# Designing an antibody Fv against a goldfish ribonuclease inhibitor-like protein

The binder covers the C-terminal end of a ribonuclease inhibitor-like protein from Carassius auratus. This surface combines a partly hydrophobic helix, a short strand bearing two lysines, neighbouring polar loops and an acidic tail. Every verdict on binding here comes from a prediction of the interface, so structures and outcomes alike are computed, not measured.

Target sequence: MNNNNLQDSGVKLLCTGLENINCKLEILSLKNNCITEGGCHVLAAALNSNPSNLTELDLSENKLGNPGMKIISTLFENVQCRLEKLNLKNNCITEGGCHVLAAALNSNPSNLTELDMSENKLGNPGMKIILTLFENVQCRLEKLKVSE

Starting Fv: VH: QVQLQESGPGLVKPSETLSLTCTVSGGSVTDLLRLWGWIRQPPGKGLEWIGSINHRRNTYYNPSLKSRVTISVDTSKNQFSLKMNSMTAADTAVYYCARLSVDIIPPESGQISINIGYWGQGTLVTVSS VL: QSALTQPPSVSGAPGQRVAISCTGSSANIGGGEEVHWYQQLPRTAPKLLIYGNDSRRSGVPDRFSGSQSGTSASLVITGLQPEDEADYFCQSNEVLSYNPVFGTGTKVTVL

This is the structural model for those sequences.
Amino acid sequence: MNNNNLQDSGVKLLCTGLENINCKLEILSLKNNCITEGGCHVLAAALNSNPSNLTELDLSENKLGNPGMKIISTLFENVQCRLEKLNLKNNCITEGGCHVLAAALNSNPSNLTELDMSENKLGNPGMKIILTLFENVQCRLEKLKVSE
Amino acid sequence: QVQLQESGPGLVKPSETLSLTCTVSGGSVTDLLRLWGWIRQPPGKGLEWIGSINHRRNTYYNPSLKSRVTISVDTSKNQFSLKMNSMTAADTAVYYCARLSVDIIPPESGQISINIGYWGQGTLVTVSS
Amino acid sequence: QSALTQPPSVSGAPGQRVAISCTGSSANIGGGEEVHWYQQLPRTAPKLLIYGNDSRRSGVPDRFSGSQSGTSASLVITGLQPEDEADYFCQSNEVLSYNPVFGTGTKVTVL
Repeated sequence: MNNNNLQDSGVKLLCTGLENINCKLEILSLKNNCITEGGCHVLAAALNSNPSNLTELDLSENKLGNPGMKIISTLFENVQCRLEKLNLKNNCITEGGCHVLAAALNSNPSNLTELDMSENKLGNPGMKIILTLFENVQCRLEKLKVSE
Repeated sequence: QVQLQESGPGLVKPSETLSLTCTVSGGSVTDLLRLWGWIRQPPGKGLEWIGSINHRRNTYYNPSLKSRVTISVDTSKNQFSLKMNSMTAADTAVYYCARLSVDIIPPESGQISINIGYWGQGTLVTVSS
Repeated sequence: QSALTQPPSVSGAPGQRVAISCTGSSANIGGGEEVHWYQQLPRTAPKLLIYGNDSRRSGVPDRFSGSQSGTSASLVITGLQPEDEADYFCQSNEVLSYNPVFGTGTKVTVL
């Protein structure tokens, strides 16, 4: 049995519902679902096609990696994105993922106020890049979790 | 994996100065959003934070101990140290060095939250004549 | 202000639920500072168990859970196991200074 395929397949089924233009979902939690880069593609496509009311996304304790982080960061390139809280705790994210996320957030207005990067091995370069978000007047980040 | 190891004397005479060093491996004392701290525990009793130092050498001390405590860092050796003057029997305790994480939280929630993710194994310091 | 108050001890049989309270004030928990929990097994250093009120550290069993309300916090252990017999400390921070402040500690006994 392949748990990654079952979890990415489950994300695909969920995302079929999220693409409905009448979806009013504000909070989505996919915590600890073995989501990988493949699931990120499906999720980002669904949320970008109907970026309606979602303000909170919990992807904690998955296996996104830096490739998954690149895909999730595309959510912030959509001007209709209303995401306020993003939880990426324990997702195998390193410096490369920080670069991609910070680039998206620094180049685009966003509503993001809370970012949880706990239990990722960001290193000093990753930390330095993420901290630049507090220097950007267009970024409203108030909470940054980096505990390990 | 970050690891911390205390070193220093296990016995200190009353009125003398305790000097402990913590050696850090698997990480750097220059890491951002980390503090390097000392915590003590008298035998059979609770935990007391002594003080911390960050990568820029800013120090933070427990007000009850501040007059007798100095914490310093040696970046070339990847170490940080505790110096505590005027030791008494009440200072007999296990001394832990630790790495603290700094989280930024919303202003209405206090702005900074600090927790202690990595602890040394501890060293017993006995103050006795 | 100086210490968070915890019960000195709690006990339970294997499989039961125990709860440990951590009571602070407006100078720490009630001022919005988060609560963290440590497990100290006999003759060992404390280990971070829960941080940020309710976030389990990777590797901590899900039978451990944390919560915070008002000036207080709680650690709940369900399905109590013999290896859970330990001392448990809560920790928060003072508002404005952010200095760490520990609870008085609770001994959990498994009957």

Binder residues carry H: for the heavy chain or L: for the light chain, and target residues have no prefix. Numbering runs sequentially along each chain, without an antibody scheme. Each round mutates the parent, the best design so far.

At the start, CDR-H1 rests against the helix around M127, CDR-H3 follows the strand and tail from K143 to E148, and the light chain reaches the loops at K89 and E119.

Round 1. H:S101H + H:G117N, both in CDR-H3, make predicted binding much weaker. In the parent, H:S101 lies against S147 and H:G117 grazes E148, whereas the variant cannot be placed reliably. Larger side chains may crowd the target's tail, though the two effects cannot be separated here.

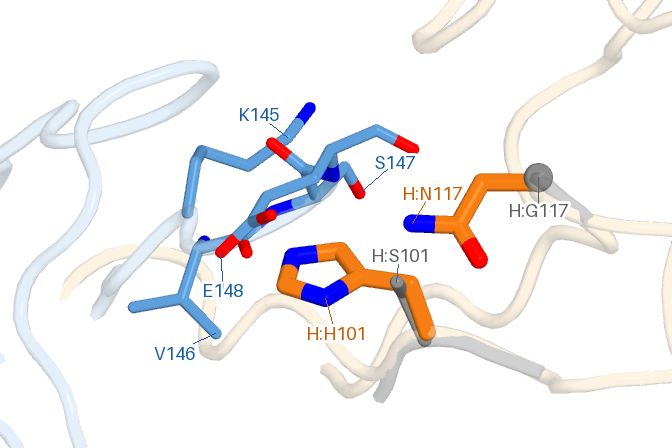
H:S101H + H:G117N laid onto the parent's pose near K145, V146, S147 and E148, with old side chains gray, new ones orange and target residues blue. These views use one predicted model apiece and draw its polar contacts as dashes; a bond that most other predictions lack is treated as absent in the text.

Round 2. With H:I105L + H:E108R in CDR-H3, predicted binding is stronger, and this variant becomes the parent. Leucine sits against K143 as isoleucine did. H:E108 had placed a negative charge near E142, while the arginine finds no lasting partner. Relief of that repulsion is a plausible cause, but neither mutation is tested alone.

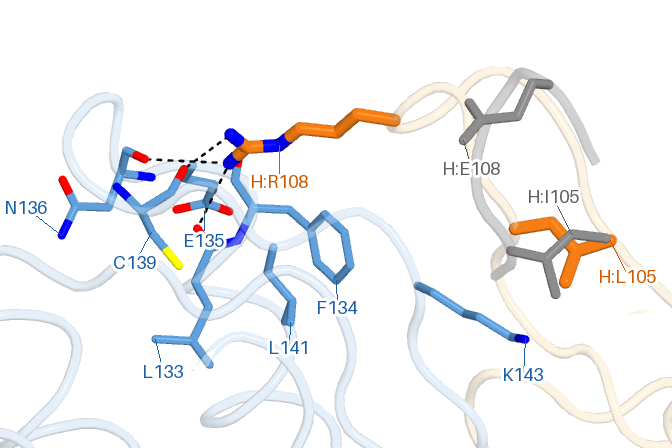
H:I105L + H:E108R, with target residues including F134, L141 and K143.

Round 3. H:P107K leaves predicted binding far weaker. Neither residue at this CDR-H3 position holds a steady contact with the target. Elsewhere, the parent's salt bridge from H:D103 to K145 disappears, and L:S58 gains a hydrogen bond to N90. Proline restricts the backbone and may help shape the loop, but the contacts alone do not settle the cause.

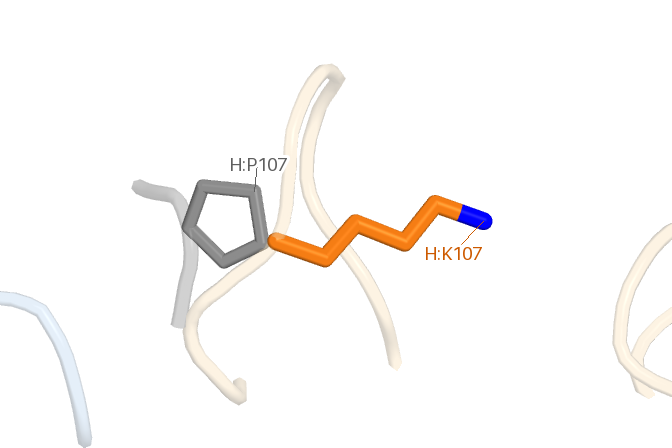
H:P107K, with no target residue near enough to draw.

Round 4. After H:G117S alone, predicted binding is much weaker. Serine only brushes E148, as glycine did. The H:D103 bridge to K145 is lost, while hydrogen bonds form from H:R108 to the L141 backbone, L:Y51 to S118 and L:S58 to N90. More hydrogen bonds need not mean a better design: the base of CDR-H3 may depend on glycine's small size or backbone freedom.

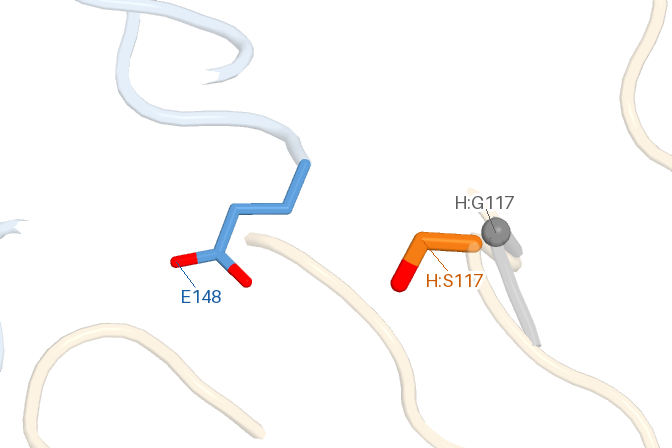
H:G117S beside target E148.

Round 5. Combining H:P107K + H:G117S also gives far weaker predicted binding. The original residues hardly meet the target, yet replacing both leaves no trustworthy model of the complex. Neither mutation rescues the other, which fits a structural role for both positions.

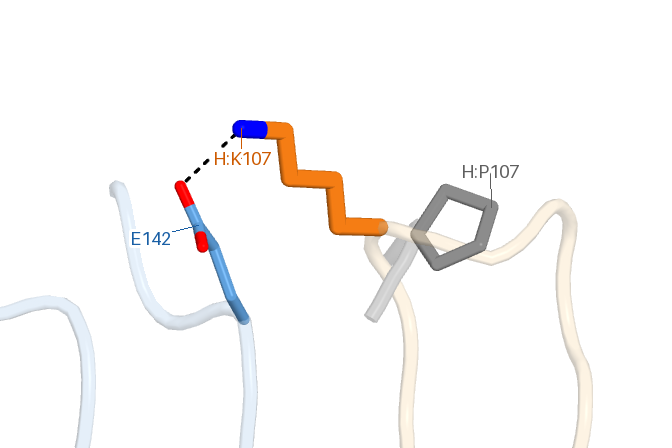
The H:P107K mutation near target E142.

Round 6. H:L105F weakens predicted binding sharply. The ring still lies against K143, but H:P106 loses its contact with that lysine and H:D103 its bridge to K145. Meanwhile, H:P107 settles against E142 and L:E34 pairs with K143. The bulkier aromatic side chain seems to disturb the loop's fit along the strand.

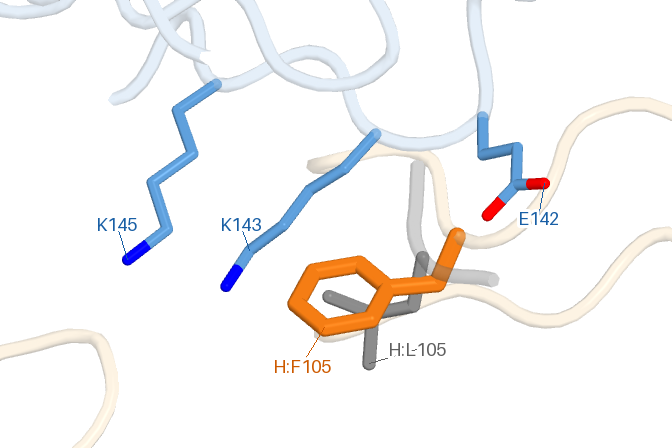
H:L105F with target E142, K143 and K145.

Round 7. For H:R34Y in CDR-H1, predicted binding is much weaker. The arginine had formed a hydrogen bond to the V146 backbone and a salt bridge with E148; with tyrosine, the binder's placement is uncertain. A neutral ring probably cannot replace a long, positive side chain beside the acidic tail.

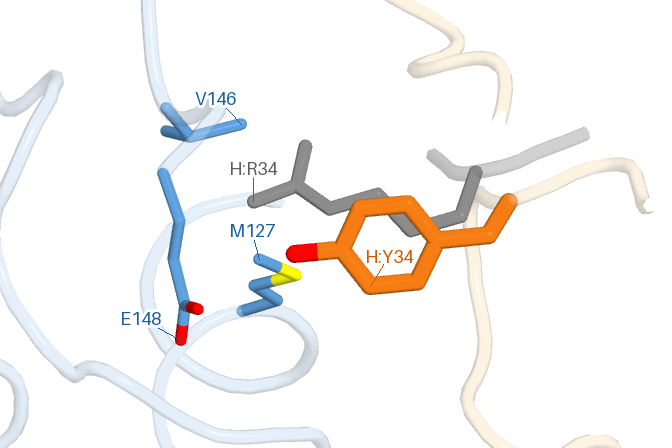
H:R34Y with target M127, V146 and E148.

Round 8. The CDR-H2 pair H:N54D + H:R57G yields weaker predicted binding. Neither position engages the target consistently before or after, so direct contacts do not explain the loss.

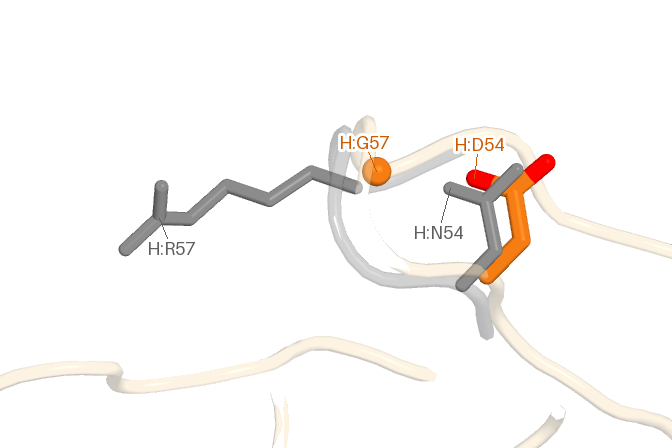
H:N54D + H:R57G, with no target residue within drawing range.

Round 9. H:R108K leaves predicted binding essentially unchanged, and the parent keeps arginine. Neither side chain has a stable partner on the target. Their equivalence fits the idea that avoiding a negative charge here matters more than which basic residue is used.

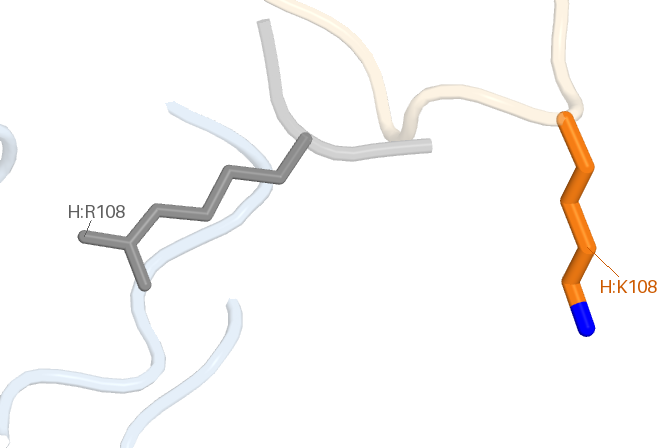
H:R108K, with the parent laid onto the new pose and no target residue close enough to show.

Round 10. L:Y51S, in the light-chain framework, makes predicted binding far weaker. The tyrosine had rested against S118 and S147 and formed a hydrogen bond with E119, and the serine variant has no dependable pose. Serine retains a hydroxyl but little bulk, suggesting that this position needs to fill space.

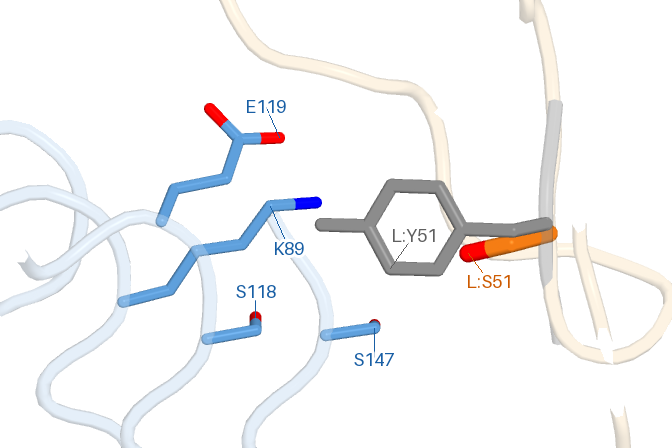
L:Y51S with target K89, S118, E119 and S147.

Round 11. H:P106N in CDR-H3 makes predicted binding stronger and is carried into the new parent. Proline had pressed against E142 and K143, whereas asparagine only skims E142. Its neighbour H:P107 now nestles against F134 and E142, so the gain may come from letting the loop reseat. The H:D103 bridge to K145 is lost here too, so its loss alone is unlikely to explain the earlier setbacks.

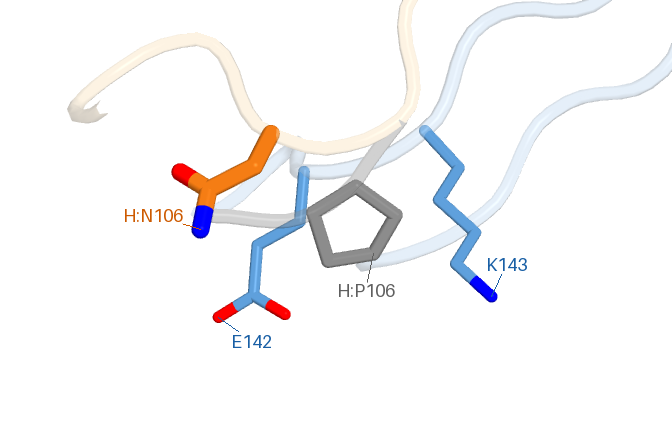
H:P106N with target E142 and K143.

Round 12. With H:I116V, predicted binding stays about level, and isoleucine is retained. Neither residue at this CDR-H3 position makes a persistent target contact, and trimming one carbon appears to be tolerated.

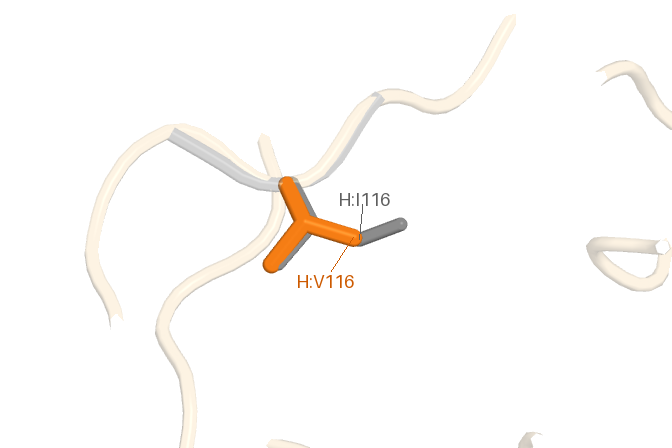
H:I116V, with the target too distant to draw.

Round 13. L:Y51L has little effect on predicted binding, so the parent keeps tyrosine. Leucine only grazes S147, giving up the contact with S118 and the packing and hydrogen bond with E119. H:S101 also loses a hydrogen bond to the E148 backbone. In possible compensation, H:R108 forms a salt bridge with E142, and hydrogen bonds link L:S55 to K89 and L:S58 to E119. Taken with the serine result, this suggests that hydrophobic bulk matters more than the hydroxyl.

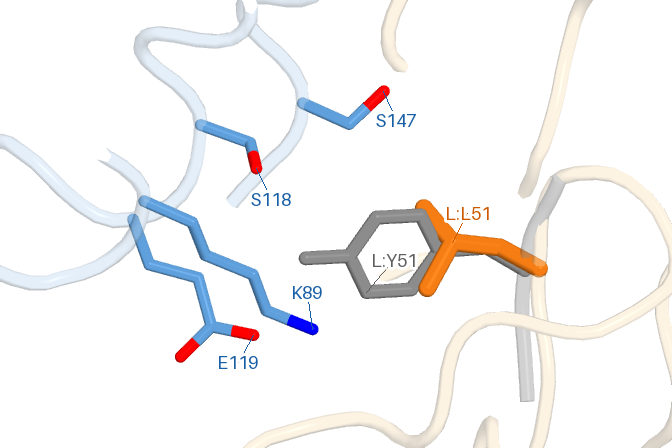
L:Y51L with target K89, S118, E119 and S147.

Round 14. H:N106I results in weaker predicted binding. Both side chains make only glancing contact with E142, which leaves the difference unexplained. Isoleucine, like proline, is nonpolar and limits backbone shape, so it may suit this loop less well than asparagine.

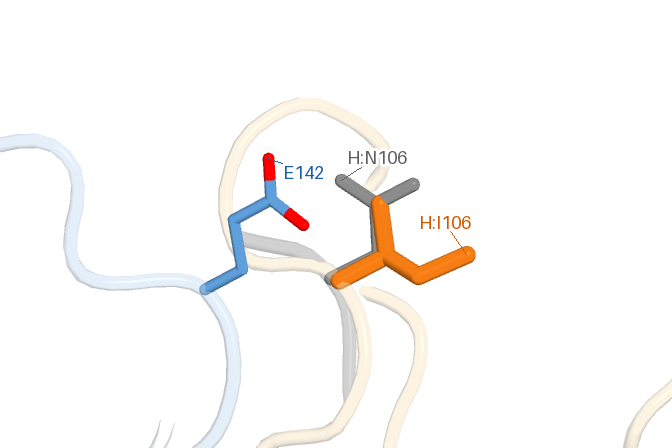
H:N106I beside target E142.

The best design is the one from round 11, carrying H:I105L + H:P106N + H:E108R. Its predicted binding is much stronger than that of the starting Fv, and its interface is modelled with confidence.

Final Fv: VH: QVQLQESGPGLVKPSETLSLTCTVSGGSVTDLLRLWGWIRQPPGKGLEWIGSINHRRNTYYNPSLKSRVTISVDTSKNQFSLKMNSMTAADTAVYYCARLSVDILNPRSGQISINIGYWGQGTLVTVSS VL: QSALTQPPSVSGAPGQRVAISCTGSSANIGGGEEVHWYQQLPRTAPKLLIYGNDSRRSGVPDRFSGSQSGTSASLVITGLQPEDEADYFCQSNEVLSYNPVFGTGTKVTVL

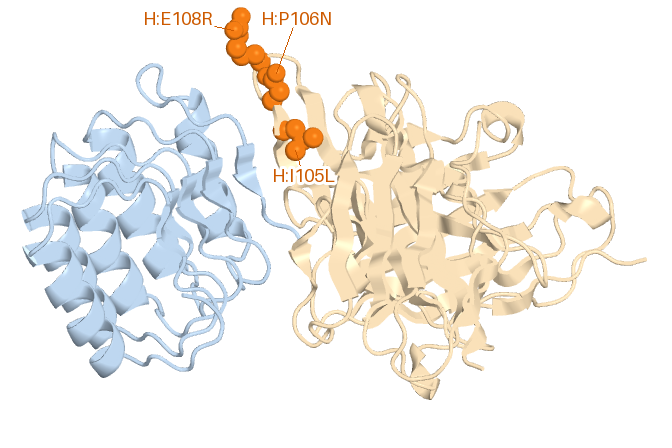
The final complex, with the target pale blue, the binder pale orange and side chains that differ from the start as orange spheres.

The predictions favor a binder that meets the acidic tail with positive charge, using H:R34 and H:R99 against E148. Hydrophobic H:L32 and H:L33 cover the helix, while H:I104 contacts F134 and pairs with the L144 backbone. Polar H:D103 and H:N115 form hydrogen bonds with S147, and acidic L:E34 pairs with K145. Of these positions only H:R34 is tested by mutation, so the other roles rest on the modelled structure.

Around that core, the predictions favor a large hydrophobic or aromatic residue at L:51. In CDR-H3 they favor an aliphatic residue at H:105, asparagine at H:106, proline at H:107, glycine at H:117 and probably a basic residue over an acid at H:108. They disfavor tyrosine at H:34, serine at L:51, phenylalanine at H:105, isoleucine at H:106 and the paired CDR-H2 mutations. They also warn against assuming that a loop proline or glycine is free to change just because it makes little contact with the target.